# Side-chain replacements in a nanobody against GrpE

The target is GrpE, the nucleotide exchange factor of the bacterial chaperone DnaK. The site combines a charged helix with strands and a loop bearing both hydrophobic and charged side chains.

Target sequence, possibly only part of the protein: MTTPETERDPQYPDGDAGPAGAATGAQDPAAVLKERDELKDQLLRSRAEFANYQKRARQQAEADREYAVGNLARDLLDAMDNLERAEEALRASGQEGVSSGLEMVRKQILATLAKYKIEPIEALGQHFDPNLHEALMRKPAADVPEGTVVMELGKGYRIHDRVLRPSKVAVSVSP

Starting nanobody: EVQLVESGGGVVQPGGSLRLSCVASRIIVSLVIMAWYRQTPGNQRDWLATILRDGELFYADSVKGRFTVSRDNAKNTVYLQMNSLRPEDTALYYCRDPLDDYWGQGTLVTVSS

A model of the two together, with the target as the first chain:
Amino acid sequence: MTTPETERDPQYPDGDAGPAGAATGAQDPAAVLKERDELKDQLLRSRAEFANYQKRARQQAEADREYAVGNLARDLLDAMDNLERAEEALRASGQEGVSSGLEMVRKQILATLAKYKIEPIEALGQHFDPNLHEALMRKPAADVPEGTVVMELGKGYRIHDRVLRPSKVAVSVSP
Amino acid sequence: EVQLVESGGGVVQPGGSLRLSCVASRIIVSLVIMAWYRQTPGNQRDWLATILRDGELFYADSVKGRFTVSRDNAKNTVYLQMNSLRPEDTALYYCRDPLDDYWGQGTLVTVSS
Repeated sequence: MTTPETERDPQYPDGDAGPAGAATGAQDPAAVLKERDELKDQLLRSRAEFANYQKRARQQAEADREYAVGNLARDLLDAMDNLERAEEALRASGQEGVSSGLEMVRKQILATLAKYKIEPIEALGQHFDPNLHEALMRKPAADVPEGTVVMELGKGYRIHDRVLRPSKVAVSVSP
Repeated sequence: EVQLVESGGGVVQPGGSLRLSCVASRIIVSLVIMAWYRQTPGNQRDWLATILRDGELFYADSVKGRFTVSRDNAKNTVYLQMNSLRPEDTALYYCRDPLDDYWGQGTLVTVSS
């Protein structure tokens, strides 16, 4: 017990080790106030970090909700392709009434997908873009610039600004 | 499970011919687009030829006039007839259903001088 009972500063997190031993349990009032202020700052920083985490988590959840149906739609795209193949086959066999009925169903499904911003990618007549299209073959074509999509072999789809699958296309080359 | 199995590869001298076969199971070759590709070591797979569902044929410039694709619906098989083979035709040859993205295991063709 070497300190007078006057004020002591908070030089260390623990009590003073000078003439006054830590076994007394009393701490300098200035050291206690500094520790309190440091803990208060740590609490404020922790709250700010948690608020930032909450904001990022909410933003991610909103994005997840908007894109949630994309995986289901991707899995259904093979069924959409098969509907189109069936329409073509029925038309080729002269069953245009049944083919038109399937076309109506396919268009109704497309309209439903559009409500969730799932839409076909425009391909035929466009310039080839590897972000939107996959070139399966090249076709000589005299009437268009080289690198033009001249056949749509498989429909591509997007959800909002993301590609669910590219259009599969034939791309023009010079004859 | 869809399977594409290529066969008919082997060793042939320059100027020779080979016919590759692609036998499909659980997919009907006349109802899909079928294509042939090849891959040389250290390179990407190169498109060679395509047969559409209606039978229309397309060929890469490098093989046009030498390679012919045909289809036998009864055997559910697509063929690649390769004539006038050159050493640069040495590669692993694949068949593919490109819209459904199925690949075969490949068959090796070696053209040695």

Residues are numbered sequentially along each chain, not by an antibody scheme. All structures and binding outcomes here are computed, not measured. Each mutant is compared with the parent, the best design so far.

## T50A and R53E

In the nanobody's CDR2, T50 rests against target M137, while R53 forms a salt bridge with target E88 near the like-charged R85. Due to these replacements, the predicted interaction is undermined. The mutant has no reliable pose. Alanine may leave a gap, and glutamate may repel E88.

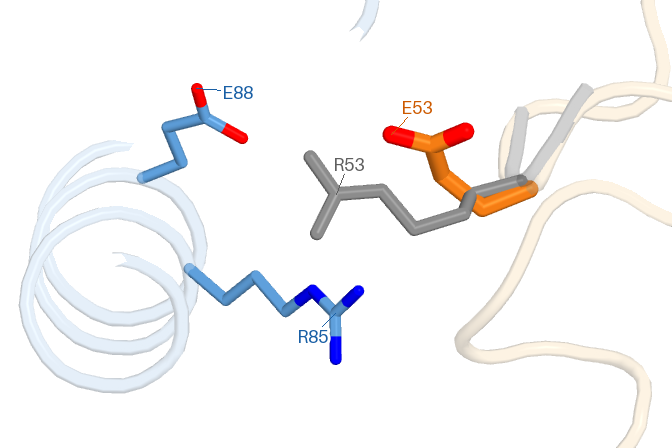
R53E is overlaid on the parent's pose near target R85 and E88, with the old side chain gray, the new one orange and target residues blue. Throughout, dashed lines are the polar contacts of just the one model drawn; the discussion ignores those that don't recur across predictions.

## L52V and R53T

L52, also in CDR2, grazes target M137, M151 and L153, and R53 pairs with target E88. Put simply, this mutant is predicted to stick less tightly. Its placement is uncertain, perhaps because both shorter side chains lose reach.

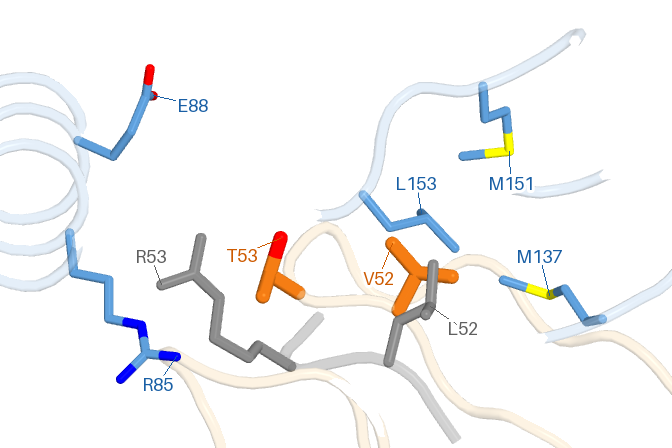
L52V and R53T are shown with target R85, E88, M137, M151 and L153.

## R53T and R96D

Besides R53, this mutant alters R96 in CDR3, which forms a salt bridge with target E134 near K168. The model says the pair weakens the interface. No dependable pose emerges. Aspartate could repel E134, although R53T may also contribute.

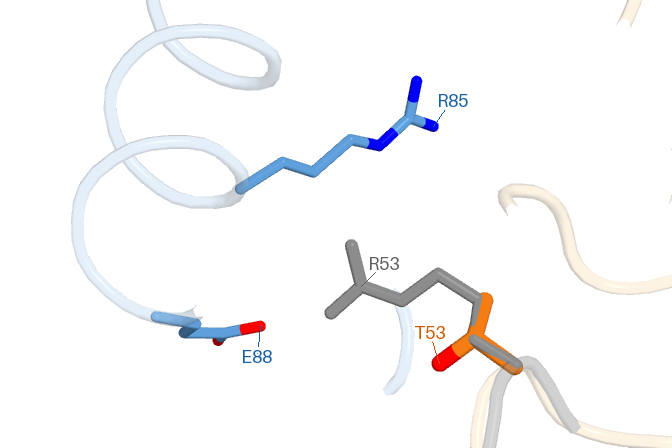
R53T is overlaid on the parent's pose beside target R85 and E88.

## I33S and R53K

I33 in CDR1 lies against target L153, while R53 faces the target helix. The pair is best read as a predicted loss for binding. The pose is unresolved. Lysine preserves the charge, so the hydrophobic surface lost with serine is a plausible, though unisolated, cause.

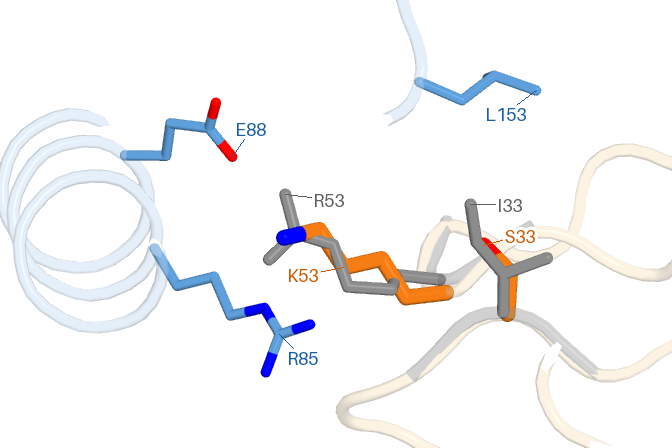
R53K and I33S are overlaid on the parent's pose near target R85, E88 and L153.

## D100Q and D101Y

In CDR3, D100 forms a salt bridge with target R85, and D101 lightly brushes target K168. Due to these replacements, the modelled interaction is undermined. The mutant finds no settled position. Neutral side chains may be poor partners for such a charged surface.

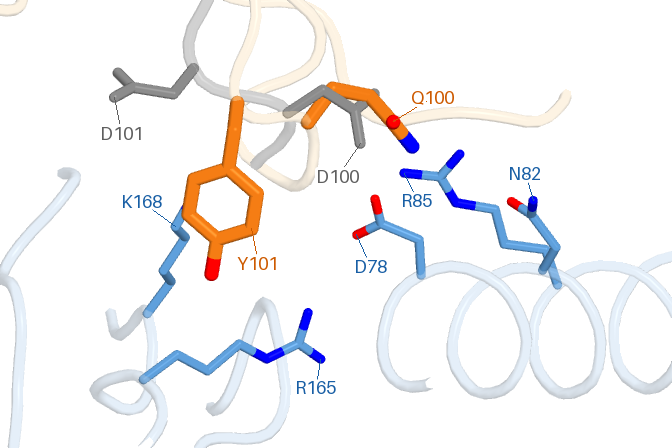
D101Y and D100Q appear with target D78, N82, R85, R165 and K168.

## T50L and D100S

The parent's T50 touches target M137, and D100 pairs with target R85. Put simply, a looser hold is predicted. No trustworthy contacts can be assigned. Leucine lacks threonine's hydroxyl and compact shape, and serine lacks charge, so either could matter.

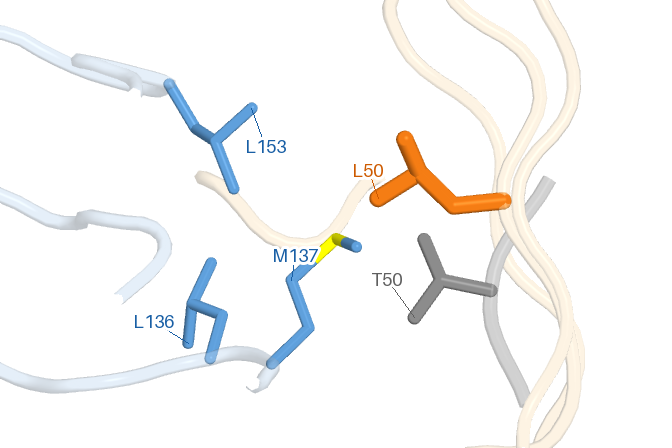
T50L is shown among target L136, M137 and L153.

## R96W and P98Y

R96 pairs with target E134. Nearby, P98 sits against target L136 and makes a backbone hydrogen bond to target K168. The model says these replacements weaken the interface. The pose is unreliable. Tryptophan cannot form the salt bridge, and the aromatic rings may crowd CDR3.

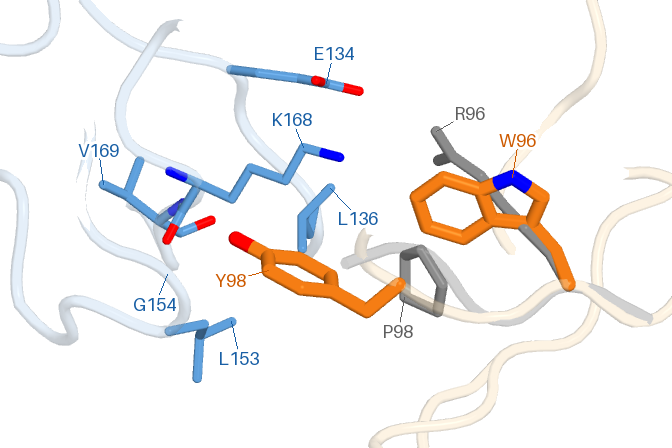
P98Y and R96W are overlaid on the parent's pose near target E134, L136, L153 and K168.

## F58Y and L99E

F58 in CDR2 lies along target M137 and K139. L99 in CDR3 contacts target L153 and K168, with a backbone hydrogen bond to the latter. On balance, the pair is a predicted loss for binding. No clear arrangement emerges. Tyrosine adds only a hydroxyl, so placing a charge against L153 seems the likelier cause.

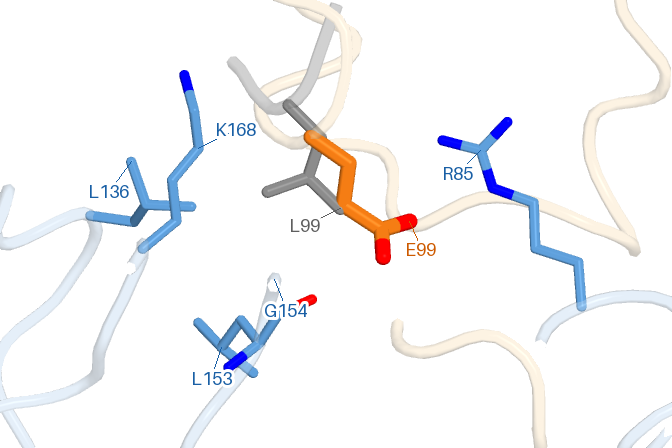
L99E is drawn with target R85, L136, L153, G154 and K168.

## V32E and R53K

V32 in CDR1 makes no consistent target contact, whereas R53 pairs with target E88. Due to these replacements, the computed interaction is undermined. The pose is uncertain, and the parent's contacts offer little explanation, since lysine retains the positive charge.

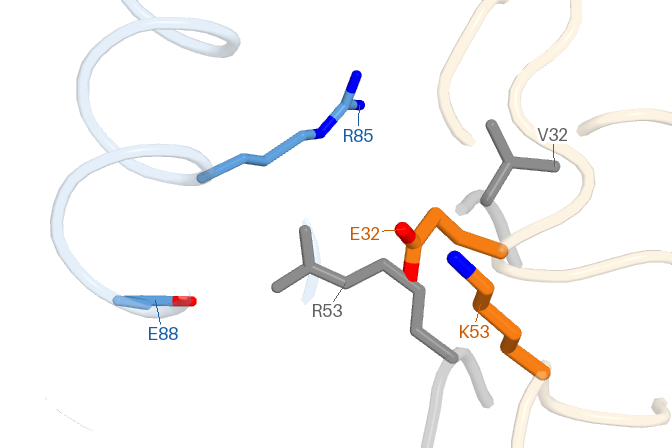
R53K and V32E are shown with target R85 and E88.

## P98V and D100F

P98 meets target L136 and K168, and D100 pairs with target R85. Put simply, this mutant is expected to stick less tightly. It cannot be placed reliably. Branched valine may fit poorly, and phenylalanine offers no charge to the target helix.

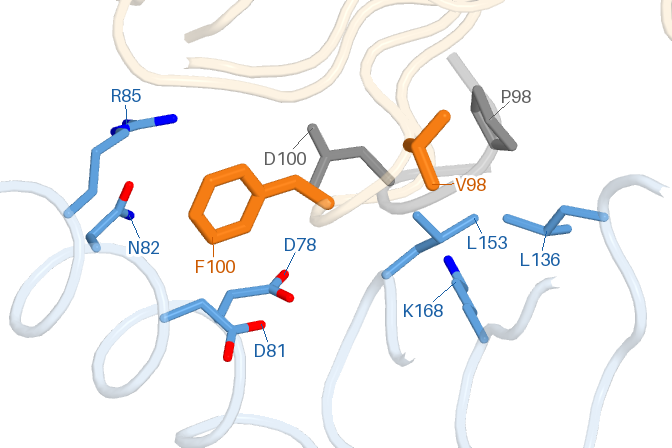
D100F and P98V appear with target D78, D81, R85, L136 and K168.

## T50F and L99F

T50 touches target M137, while L99 lies against target L153 and K168. The model says the pair weakens the interface. No convincing pose results. Phenylalanine is hydrophobic, but its rigid ring may be too bulky at either position.

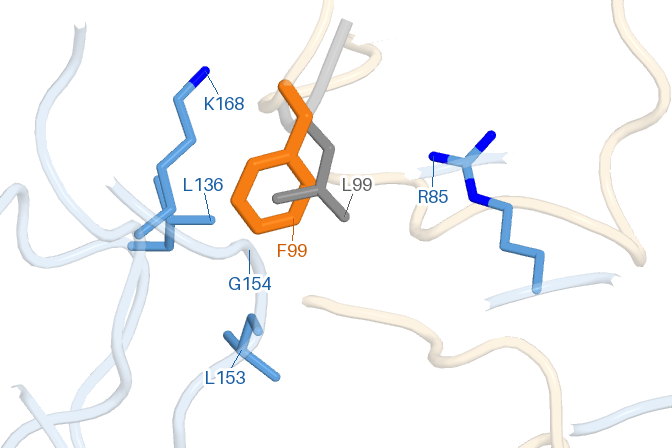
L99F is overlaid on the parent's pose near target L136, L153 and K168.

## L31S and D100K

L31 in CDR1 only grazes target R85, the salt-bridge partner of D100. Taken together, the replacements are a large predicted gain for binding, and this mutant becomes the parent.

S31 makes a backbone hydrogen bond to R85, and K100 forms a salt bridge with target D78. Framework residue W47 gains contact with target R138, while R53 loses its bridge to target E88. The helix carries both charges, and lysine's long side chain plausibly exploits its acidic part, as neutral glutamine, serine and phenylalanine could not. The contribution of L31S cannot be separated out.

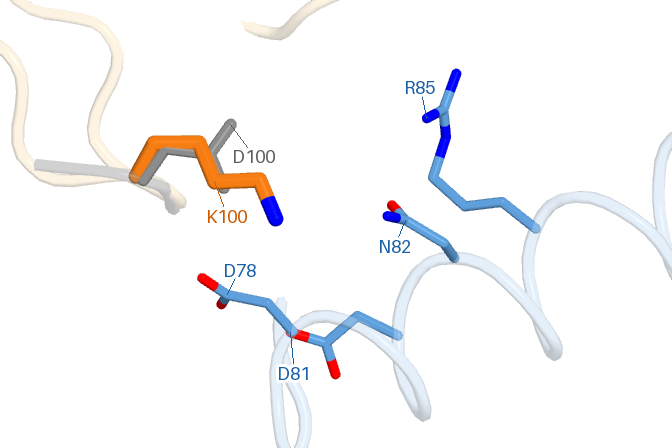
D100K is shown beside target D78, D81, N82 and R85.

## F58D and P98A

F58 lies along target M137 and K139, and P98 meets target L136 and K168. Due to these replacements, the predicted interaction is reinforced, and both are carried forward.

D58 still touches M137 and adds a hydrogen bond to the backbone of target R138. A98 preserves proline's contacts, suggesting that a small side chain suffices. The nanobody's L52 now rests against target L153, and its E56 contacts M137 and forms a salt bridge with K139, while W47 loses M137 and R138. CDR2 appears to settle differently, with acidic groups suited to the basic strand, although neither replacement is tested alone.

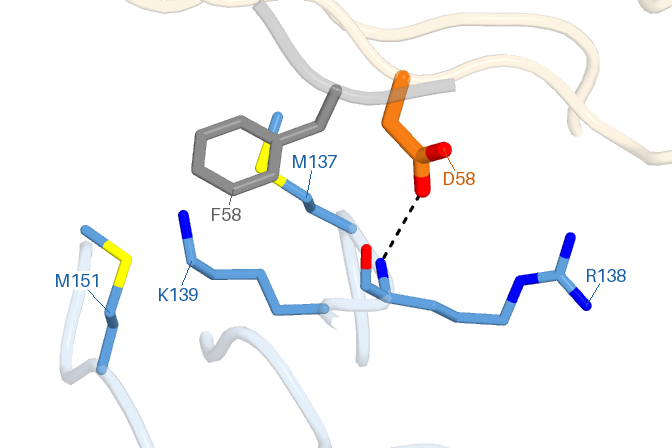
F58D is drawn with target M137, R138, K139 and M151.

## T50L and L99N

In this parent, T50 touches target L136 and hydrogen-bonds to its backbone, while L99 contacts target L153 and K168. Put simply, the mutant is predicted to stick far less tightly. It has no dependable pose. Leucine cannot supply threonine's side-chain hydrogen bond, and polar asparagine probably covers L153 poorly.

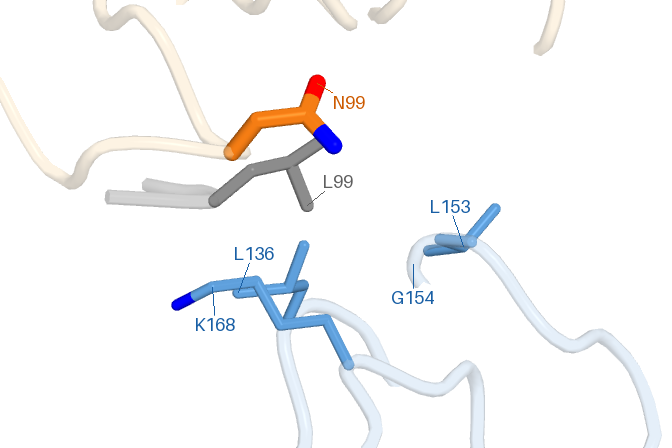
L99N appears with target L136, L153, G154 and K168.

## L52Q and D58N

L52 rests against target M137 and L153. D58 touches M137 and hydrogen-bonds to the backbone of target R138. The model says these replacements greatly weaken the interface. The pose becomes uncertain. Glutamine brings polarity to a hydrophobic patch, and asparagine removes a negative charge beside basic residues; either may be responsible.

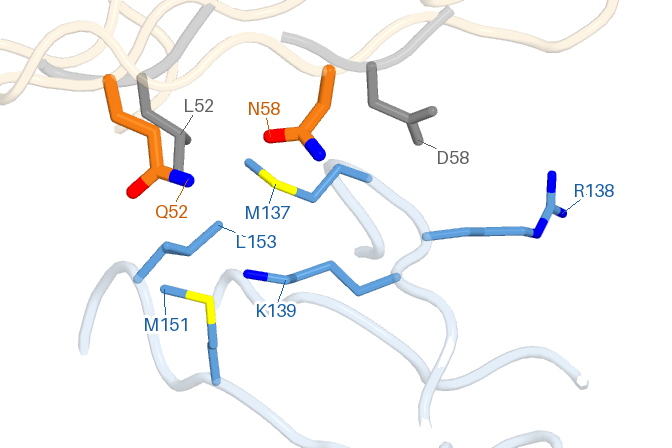
D58N and L52Q are shown with target M137, R138, K139, M151 and L153.

## I28P and E56D

I28 in CDR1 has no persistent target contact. E56 in CDR2 touches target M137 and pairs with target K139. Overall, the pair is a predicted gain for binding, and both replacements are kept.

D56 retains the salt bridge but gives up M137, and P28 likewise makes no lasting contact. These contacts do not explain the gain, though proline might stiffen CDR1.

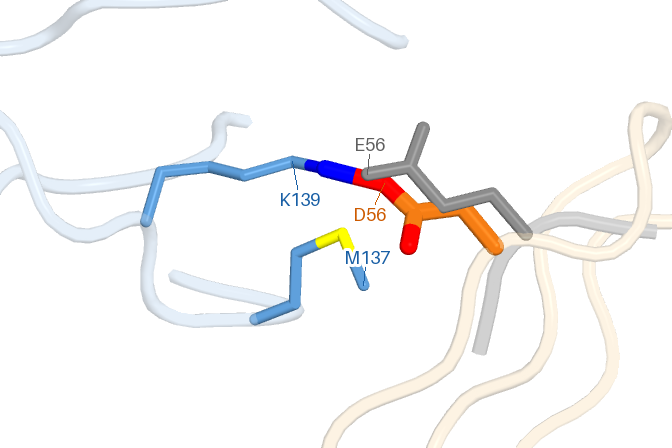
E56D is shown beside target M137 and K139.

## What GrpE wants from a binder

The best design carries I28P, L31S, E56D, F58D, P98A and D100K, and its predicted binding is far better than that of the starting nanobody.

Final sequence: EVQLVESGGGVVQPGGSLRLSCVASRIPVSSVIMAWYRQTPGNQRDWLATILRDGDLDYADSVKGRFTVSRDNAKNTVYLQMNSLRPEDTALYYCRDALKDYWGQGTLVTVSS

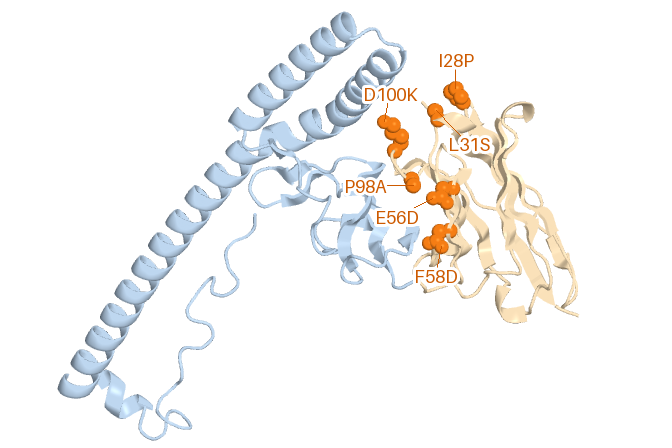
The final complex shows the target in pale blue and the nanobody in pale orange, with replaced side chains as orange spheres.

The predictions favor a hydrophobic core bordered by matched charges. The nanobody's aliphatic I33, L52 and L99 cover target L153, with L52 also reaching target M137. Compact T50 and A98 meet target L136, with threonine hydrogen-bonding to its backbone and A98 making a backbone hydrogen bond to target K168.

Around this core, the predictions favor acidic side chains facing the target's basic strand residues. D56 pairs with target K139, D58 and framework D61 with target R138, and D101 with target K168. Y59 adds a backbone hydrogen bond to R138. Positive side chains suit the acidic positions: R96 pairs with target E134, and K100 with target D78 and D81, despite nearby R85.

The predictions disfavor polar replacements at binder positions 33, 52 and 99, aromatic rings at 50, 98 and 99, and neutral side chains at 100. Every mutant altering T50, R53 or R96 also fares worse, although R53's contacts do not explain why it would matter. Because all replacements come in pairs, these preferences remain inferences about individual positions.